# Fitting a minibinder to a bacterial 5'-nucleotidase

How can a small protein grip a surface with so few large oily side chains? This site on a bacterial 5'-nucleotidase combines charged glutamates, a stretch rich in glycine, alanine and proline, and the edge of a β-strand. Its polar groups are already well served by water, so a binder must compensate for any it covers.

Target sequence: MENNMKKYILFDLDGTLTEPKEGITKSVQYALDSIGIHEPDLNNLIKFIGPPLEVSFKEYYGLNDADTKEAVKRYRERYKDVGIFENSIYDGVTDMLDALKKQGAELALATSKPDIFAERIVDEYGMRPYLDVVAGGKINGSCVKADVIREAFEKLGIGEDDKKKVIMVGDREHDIIGANECGIESVGVYFGYAAPGELEAAGATYIVSSMGELKQLLLELSSEAQEEEGQR

Starting binder, 87 residues: MSTYRRLRLVRQEILTAADGDTYRVNVQKFLDDDDDDDDPEYLAVGRNLDTKEIEFFGLYDDPDDYSIDDDGDYTEEDIEDWLRRRR

Modelled complex:
């Protein structure tokens, strides 16, 4: 087996490190109500967790550009002060991040969520001490996963030759597809919001079903045993 | 013993089914141990690009054996159970 040591670990946020269902779905519901669309079943809004808001409003509700812009504005009205904290950190996340840091891994967020919101979540739920970089979507710019991953590369100093040492962790196909576009391997996690088969169909390199399995895998991949030369 | 599934993308294809629908299909090889000679080595899964739905095409010993027009020998539940057991 080839040594596949990972020095850089990039994480998605929503559905990977945090459980954002309440805040996101209620803020989407608020936005839809404000433009005259009544959607009382929050379970019909789970599909909004992951993709960019604008894409989801257009795809699932057929909104024109003007209504989409209004819906995004209304979503953010509720999200910025209420929805953002209708959230929780998954059990075991800080223990995993701490263990990986102690092995010498460099850790980053690479999230489509706007960076201004992601930074607040990182602080609120105690993840800041473990993260070397936070890369997120831009409220007036790109929220595309590949662009956010490239931002993480720039901030971590990852060059083309370093990509074999990088792995992206996410719960949706966009995370896997974004990793593939950037030339890095991925871990798909099924404890978030992927549909059955979604992560396989996107071409995930590794697949786990629990935070415990994720921690074990990442510790194995980032093991210091990867270098056998010289210094000893 | 691995607690995860390691997969290598062997092939990605865009195929048109007999009913006219188009699929992005990934054929992936399981790279972990080979403790059981009876286990299939390849998984074919696709996204229907017209409906956006995920389709399990099945588990195979040969990456060329899958068909987007065939029901295969496994149900989606069977495949998920098998994947769970390989952890």
């Amino acid at each position: 087996m080839e040594n596949n040591m990972k020095k850089y670990i990039l994480f998605d946020l929503d559905g990977t490190l945090t459980e954002p269902k309440e805040g996101i779905t209620k803020s989407v519901q608020y936005a839809l109500d404000s433009i005259g669309i009544h959607e009382p079943d929050l379970n019909n809004l789970i599909k909004f967790i992951g993709p960019p808001l604008e894409v989801s409003f257009k795809e699932y509700y057929g909104l024109n550009d003007a209504d989409t812009k209004e819906a995004v504005k209304r979503y953010r009205e509720r999200y910025k002060d209420v929805g953002i904290f209708e959230n929780s950190i998954y059990d075991g996340v800080t223990d995993m991040l701490d263990a990986l840091k102690k092995q010498g891994a460099e850790l980053a967020l690479a999230t489509s969520k706007p960076d201004i919101f992601a930074e607040r979540i990182v602080d609120e739920y105690g993840m800041r001490p473990y993260l070397d970089v936070v890369a997120g979507g831009k409220i007036n710019g790109s929220c595309v996963k590949a662009d956010v991953i490239r931002e993480a590369f720039e901030k971590l100093g990852i060059g083309e030759d370093d990509k074999k040492k990088v792995i992206m962790v996410g719960d949706r196909e966009h995370d896997i597809i974004g990793a593939n576009e950037c030339g890095i391997e991925s871990v798909g996690v099924y404890f978030g919001y992927a549909a059955p088969g979604e992560l396989e169909a996107a071409g995930a390199t590794y697949i786990v079903s629990s935070m415990g399995e994720l921690k074990q895998l990442l510790l194995e991949l980032s093991s210091e045993a990867q270098e056998e030369e010289g210094q000893r | 013993m691995s607690t995860y599934r390691r997969l290598r993308l062997v092939r990605q294809e865009i195929l048109t089914a007999a009913d006219g629908d188009t699929y992005r299909v990934n054929v992936q090889k399981f790279l972990d141990d080979d403790d059981d000679d009876d286990d299939p080595e390849y998984l074919a899964v696709g996204r229907n690009l017209d409906t956006k739905e995920i389709e399990f095409f099945g588990l195979y010993d040969d990456p060329d054996d899958y068909s987007i027009d065939d029901d295969g020998d496994y149900t989606e539940e069977d495949i998920e159970d098998w994947l769970r057991r390989r952890r």

Every structure and outcome here is computed, with binding judged from how a model rates the interface and nothing measured. Swaps are always in the binder, and residues numbered above 87 belong to the target. Each mutant is made from, and compared with, the best design so far.

## Thr3Ile and Arg87Met

Near the binder's ends, Thr3 hydrogen-bonds to target Gln216 and Arg87 forms a salt bridge with Glu213. What happens when both turn nonpolar?

Result: The mutant ranks about level and is set aside. Ile3 rests against Glu213 and Gln216, and Met87 against Val208, so packing may offset the lost polar bonds.

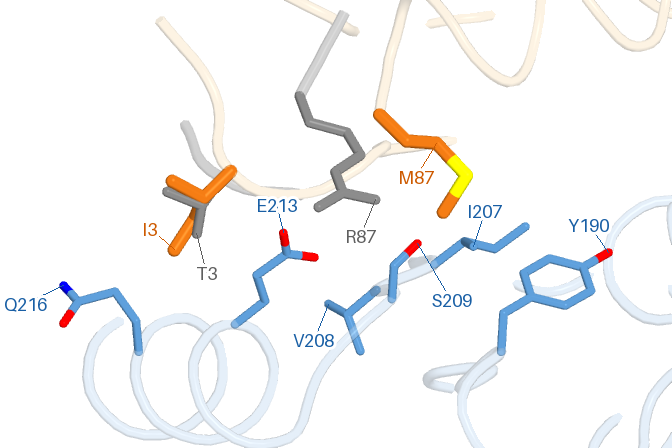
Thr3Ile and Arg87Met near target Val208, Glu213 and Gln216, with old side chains gray, new ones orange and target residues blue. Throughout, dashed lines are the polar contacts of just the one model drawn; only those that persist from model to model count as bonds in the text.

## Arg87Lys

Can lysine stand in for the arginine that pairs with target Glu213?

Result: The swap is predicted to be tolerated, but is not kept. Lys87 only grazes Ser209 and Glu213, and binder Arg24 loses its salt bridge to Glu173. Neither charge pair seems essential.

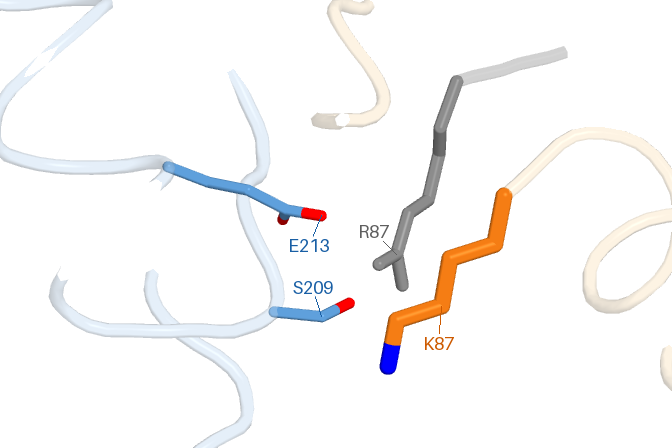
Arg87Lys beside target Ser209 and Glu213.

## Arg24Met and Val45Lys

Arg24 pairs with target Glu173, while Val45 lies against Gly197, Glu200 and Ala201. What does relocating the positive charge do?

Result: This is a poorer predicted binder and is dropped. The model cannot place it reliably. Lysine may be awkward to bury where valine sat, though the swaps are not tested separately.

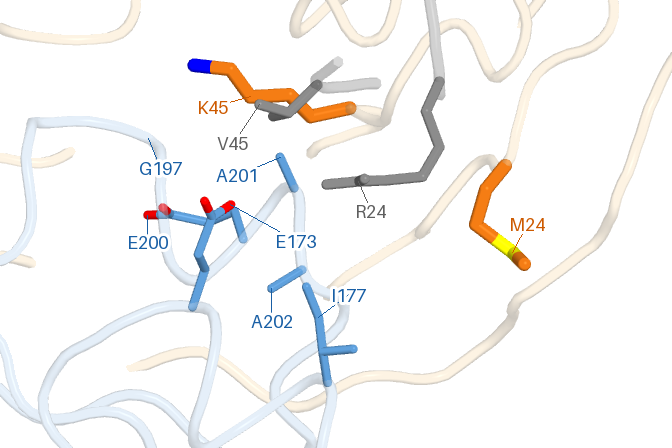
Arg24Met and Val45Lys with target Glu173, Gly197, Glu200 and Ala201.

## Arg6Leu

Loop residue Arg6 leans on target Tyr206. Does that contact need a charge?

Result: The score is essentially unchanged, and Arg6 stays. Leucine meets the same ring, suggesting that a hydrocarbon surface suffices in this pose.

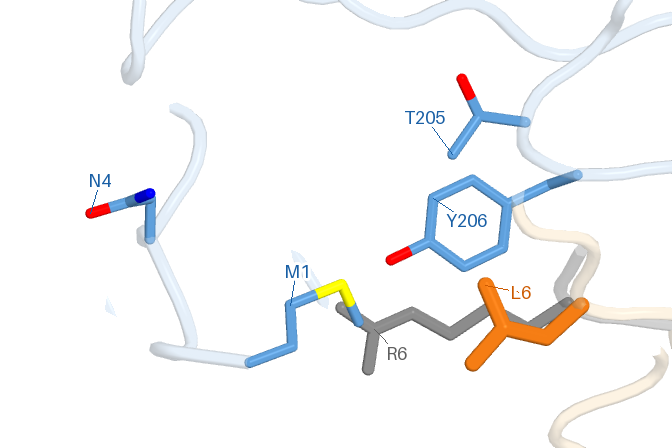
Arg6Leu beside target Thr205 and Tyr206.

## Leu7Met

Leu7, in the binder's first strand, makes a backbone hydrogen bond with target Thr205 and packs against Ile207. How does an unbranched side chain fare?

Result: The mutant ranks higher and becomes the best design so far. The binder shifts, and Met7 touches Glu200 and Ile207, taking over the backbone bond to Ile207 from Arg5. Arg6 now meets Val208 and Glu213, and Arg8 meets Tyr206. Flexible methionine probably lets the strands pair in a more favorable alignment.

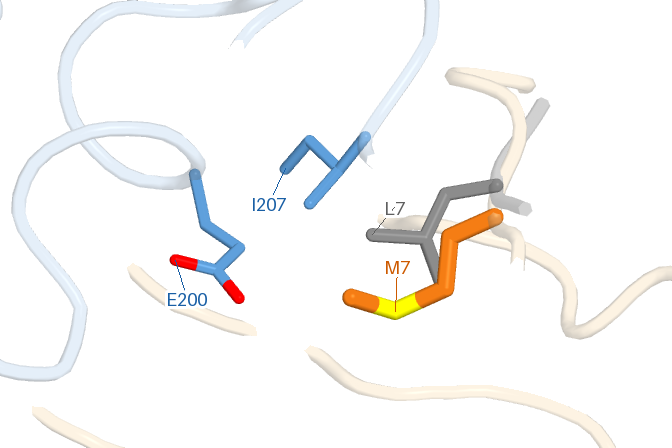
Leu7Met with target Glu200 and Ile207, the old binder laid onto the new pose.

## Arg6Gln

Arg6 now lies along target Val208 and Glu213 and forms a salt bridge with Glu220. Can neutral glutamine do the job?

Result: A predicted loss, so Arg6 stays. The binder moves, Gln6 hydrogen-bonds to Tyr206, and the backbone bonds from Met7 to Ile207 and Leu9 to Thr205 disappear. Arginine seems to steady the new alignment, whereas leucine was tolerated in the old one.

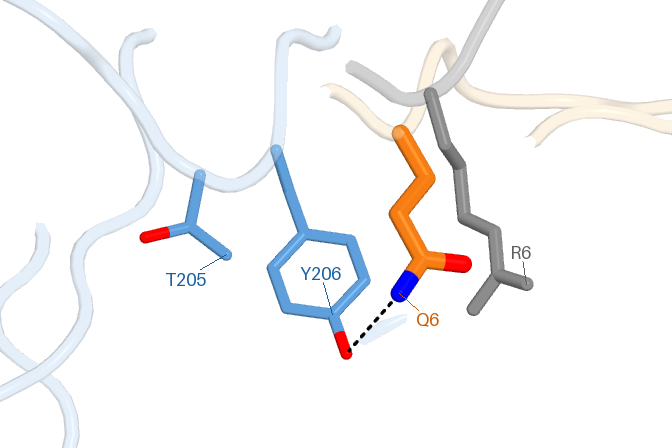
Arg6Gln with target Thr205 and Tyr206, the old binder laid onto the new pose.

## Arg5Phe and Arg8His

Arg5 only brushes target Ile207, Ser209 and Glu213, while Arg8 rests on Tyr206. What do rings offer here?

Result: The pair is inferior by the score and is discarded. The pose changes, Phe5 takes the Ile207 backbone bond from Met7, and His8 finds no lasting partner. Either swap could be pulling the strand back toward its earlier alignment.

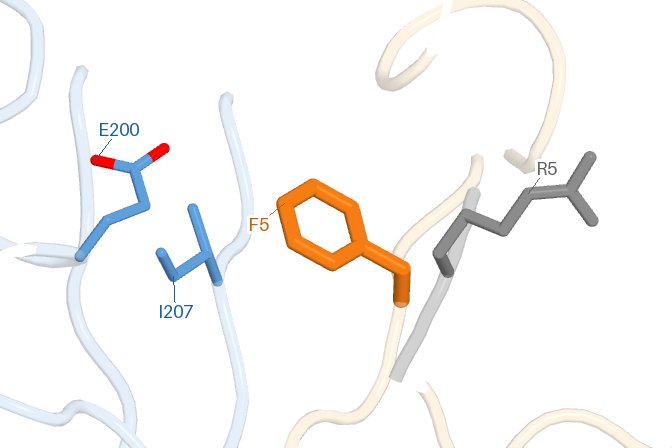
Arg5Phe with target Glu200 and Ile207, the old binder laid onto the new pose.

## Leu43Met and Glu80Tyr

Leu43, in the third strand, touches target Glu200, and Glu80, in the helix, touches Pro196. How do methionine and tyrosine compare?

Result: The mutant ranks lower and is not kept. Both contacts persist, but binder Phe56 loses Pro196. Tyrosine may crowd that spot, although methionine could also contribute.

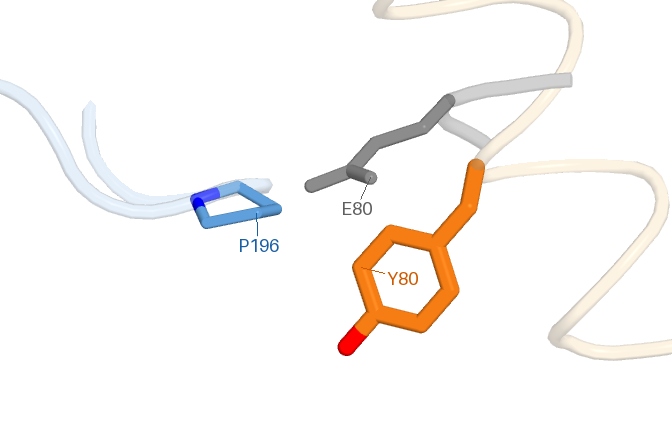
Glu80Tyr beside target Pro196.

## Tyr4Phe and Glu76Asn

Loop residue Tyr4 sits against target Ser209, and helix residue Glu76 against Pro196. Do the hydroxyl and the charge matter?

Result: The predicted effect is neutral, and neither swap is adopted. Phe4 skims Ser209 and Glu213, and Asn76 has no consistent contact. Both groups appear dispensable.

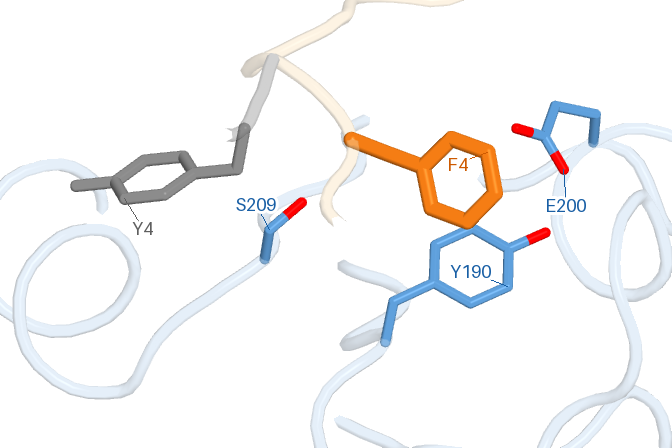
Tyr4Phe with target Tyr190, Glu200 and Ser209, the old binder laid onto the new pose.

## Tyr4Trp

What if a larger ring replaces Tyr4 at target Ser209?

Result: The swap is predicted to be damaging and is rejected. Trp4 makes only glancing contact with Val208 and Glu213, and binder Glu80 loses Pro196. The larger ring may not fit where tyrosine sits.

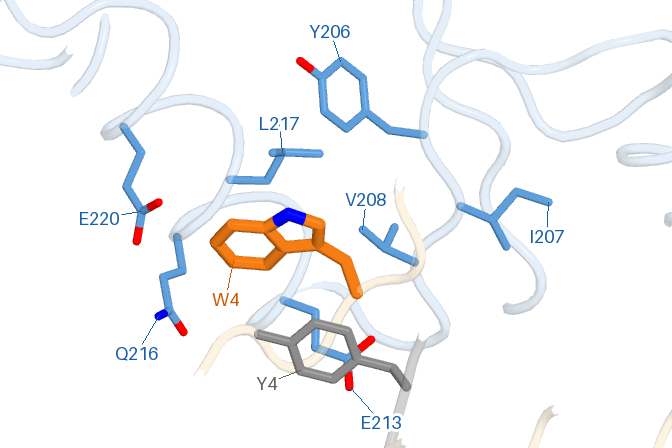
Tyr4Trp near target Val208, Glu213 and Leu217, the old binder laid onto the new pose.

## Tyr4Leu and Gln12Tyr

Tyr4 packs against target Ser209, and Gln12, in the first strand, just reaches Gly203. What comes of moving the ring?

Result: Predicted binding is poorer, and both swaps are dropped. Leu4 makes a backbone hydrogen bond to Glu213, while Tyr12 has no steady partner. Position 4 may prefer a six-membered ring, but Tyr12 clouds that inference.

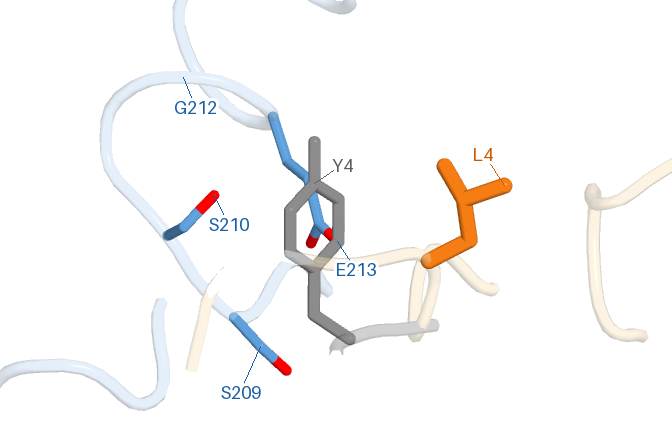
Tyr4Leu near target Ser209 and Glu213.

## Met7Leu and Ile54Tyr

Met7 contacts target Glu200 and Ile207, while Ile54, in the fourth strand, covers Gly197, Glu198 and Ala201. How do leucine and tyrosine serve?

Result: A large predicted loss rules the mutant out, and no reliable pose emerges. Restoring leucine undoes an earlier gain, but the starting binder docks with Leu7, so Tyr54 may also be too bulky for this close contact.

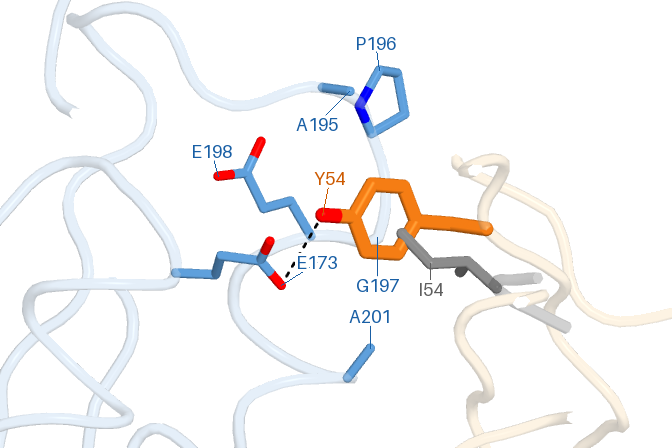
Ile54Tyr with target Gly197, Glu198 and Ala201.

## Tyr4Trp and Arg5Phe

Tyr4 touches target Ser209, and Arg5 grazes Ile207, Ser209 and Glu213. What do neighboring large rings do?

Result: This mutant ranks far lower and is discarded. In a shifted pose, Trp4 spreads across Val208, Glu213, Gln216 and Leu217, while Phe5 scarcely meets Tyr206 and Ile207. Met7 loses its backbone bond, and Arg6 leaves Val208 and Glu213. The new packing apparently cannot repay the disrupted strand pairing.

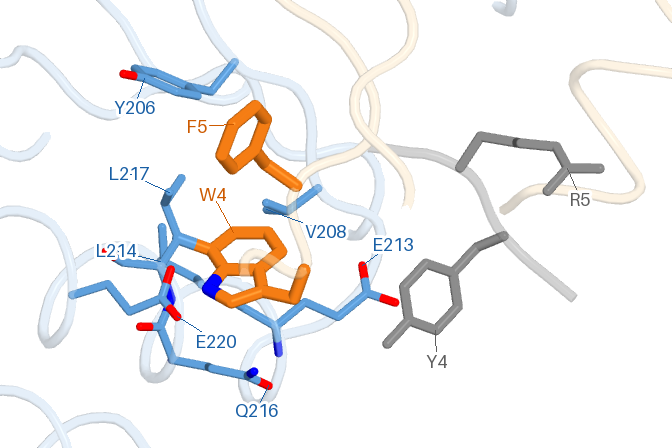
Tyr4Trp and Arg5Phe near target Tyr206, Val208 and Leu217, the old binder laid onto the new pose.

## Asp32Glu

Loop residue Asp32 sits near target Glu213, another negative charge. Does a longer acid change things?

Result: The ranking hardly moves, and Asp32 stays. Glu32 remains near Glu213, so any repulsion presumably persists.

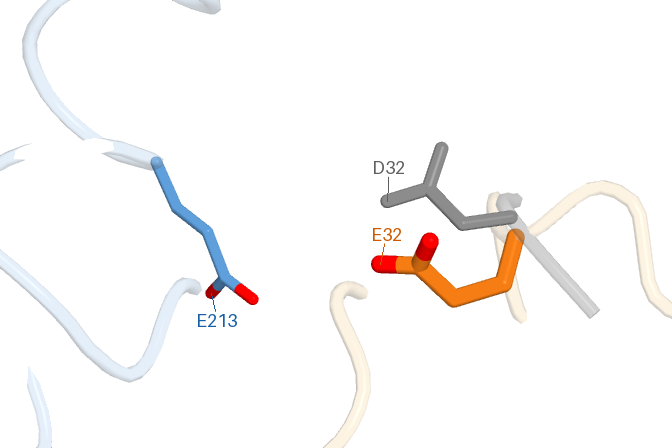
Asp32Glu beside target Glu213.

## Ala18Ser and Gln28Tyr

Loop residue Ala18 has no steady target contact. Gln28, in the second strand, touches target Glu200 and hydrogen-bonds to the backbone of Ala204. What do these hydroxyl-bearing replacements bring?

Result: The mutant is a far better predicted binder, and both swaps carry forward. Tyr28 hydrogen-bonds to the backbone of Glu200 and Ala204 and packs against both and Ile207, while Met7 and Leu43 give up Glu200. Ser18 stays out of contact. Tyrosine, able to fill space and satisfy backbone groups, is the likelier cause, though it is not tested alone.

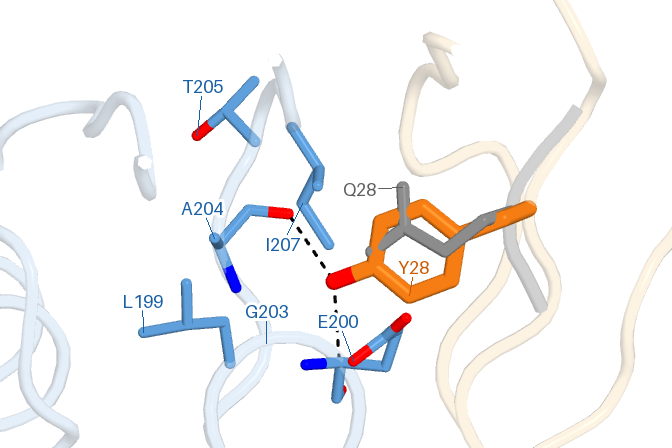
Gln28Tyr among target Glu200, Ala204 and Ile207.

## Arg8Asn and Phe56Val

Arg8 rests on target Tyr206, and Phe56, in the fourth strand, on Gly197. Will smaller side chains do?

Result: The pair is predicted to be damaging and is left behind. Asn8 still meets Tyr206, but Val56 loses steady contact and Ile54 also leaves Gly197. Glycine has no side chain, so covering it may take phenylalanine's reach, though Asn8 could share the blame.

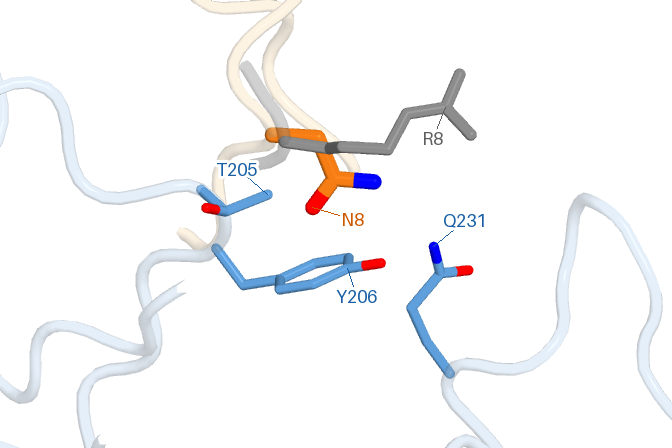
Arg8Asn beside target Thr205 and Tyr206.

## Lys52Gly and Glu80Leu

Lys52, in the fourth strand, has no regular target partner, and Glu80 now only brushes target Pro196. What follows from removing both charges?

Result: The mutant is superior by the score and becomes the best design so far. Leu80 packs against Pro196, while Gly52 stays clear of the target. Leucine plausibly suits proline's nonpolar ring with less bulk than the earlier tyrosine, but an indirect effect of Gly52 remains possible.

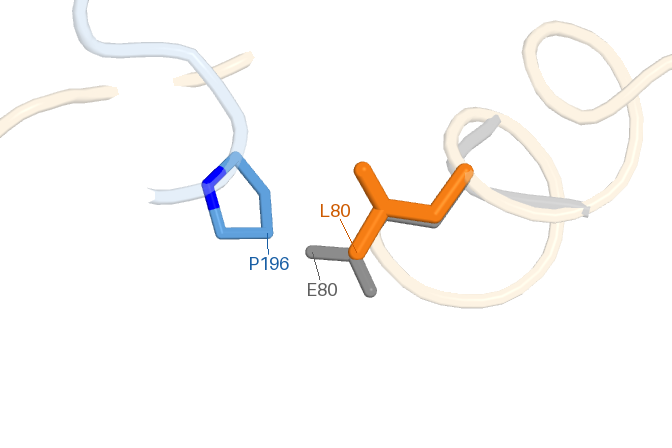
Glu80Leu beside target Pro196.

## Arg11Lys and Asp71Pro

Neither strand residue Arg11 nor loop residue Asp71 holds a steady target contact. Does changing them matter?

Result: The mutant ranks about the same and is not adopted. Both new residues also lack steady contacts, which probably explains the tie.

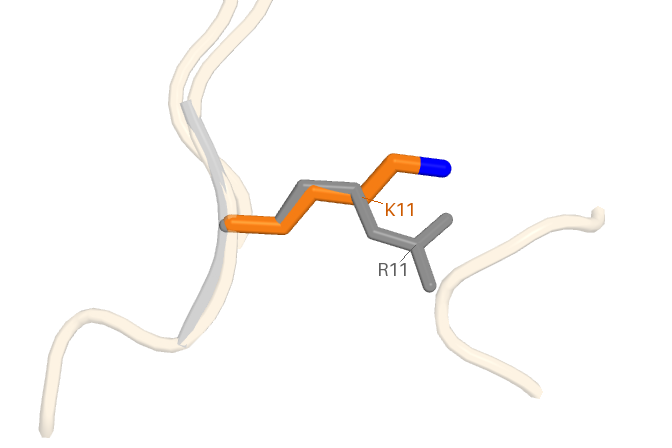
Arg11Lys, with no target residue close enough to draw.

## The final design

The best design overall carries Leu7Met, Ala18Ser, Gln28Tyr, Lys52Gly and Glu80Leu. It ranks far higher than the start, and its interface is predicted with confidence.

Final sequence: MSTYRRMRLVRQEILTASDGDTYRVNVYKFLDDDDDDDDPEYLAVGRNLDTGEIEFFGLYDDPDDYSIDDDGDYTEEDILDWLRRRR

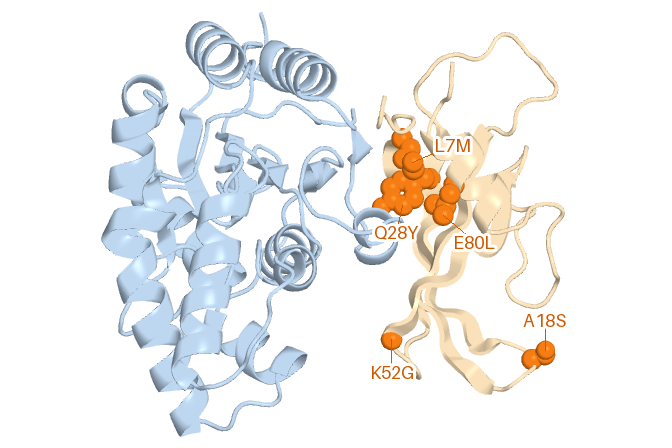
The final complex, with the target pale blue, the binder pale orange and the side chains that differ from the start as orange spheres.

## What this target wants

The predictions favor a binder strand paired with the target's strand edge, Met7 bonding to the backbone of Ile207 and Leu9 to that of Thr205. Long side chains flank this pairing, with Arg6 over Val208 and Glu213 and Arg8 over Tyr206. Position 4 appears to suit tyrosine or phenylalanine.

Next to the strand, they favor a ring that can also hydrogen-bond: Tyr28 lies against Ile207 and engages the backbone of Glu200 and Ala204, while Asn26 bonds to that of Glu200 and Ala201. Nonpolar Val45, Ile54, Phe56 and Leu80 cover the patch around Pro196, Gly197 and Ala201. Arg47 keeps a salt bridge to Glu173, though its importance is untested.

The predictions argue against tryptophan at 4, glutamine at 6 and swaps that undo the strand pairing. More tentatively, since each comes with another swap, they disfavor phenylalanine at 5, lysine at 45, tyrosine at 54 or 80, and valine at 56.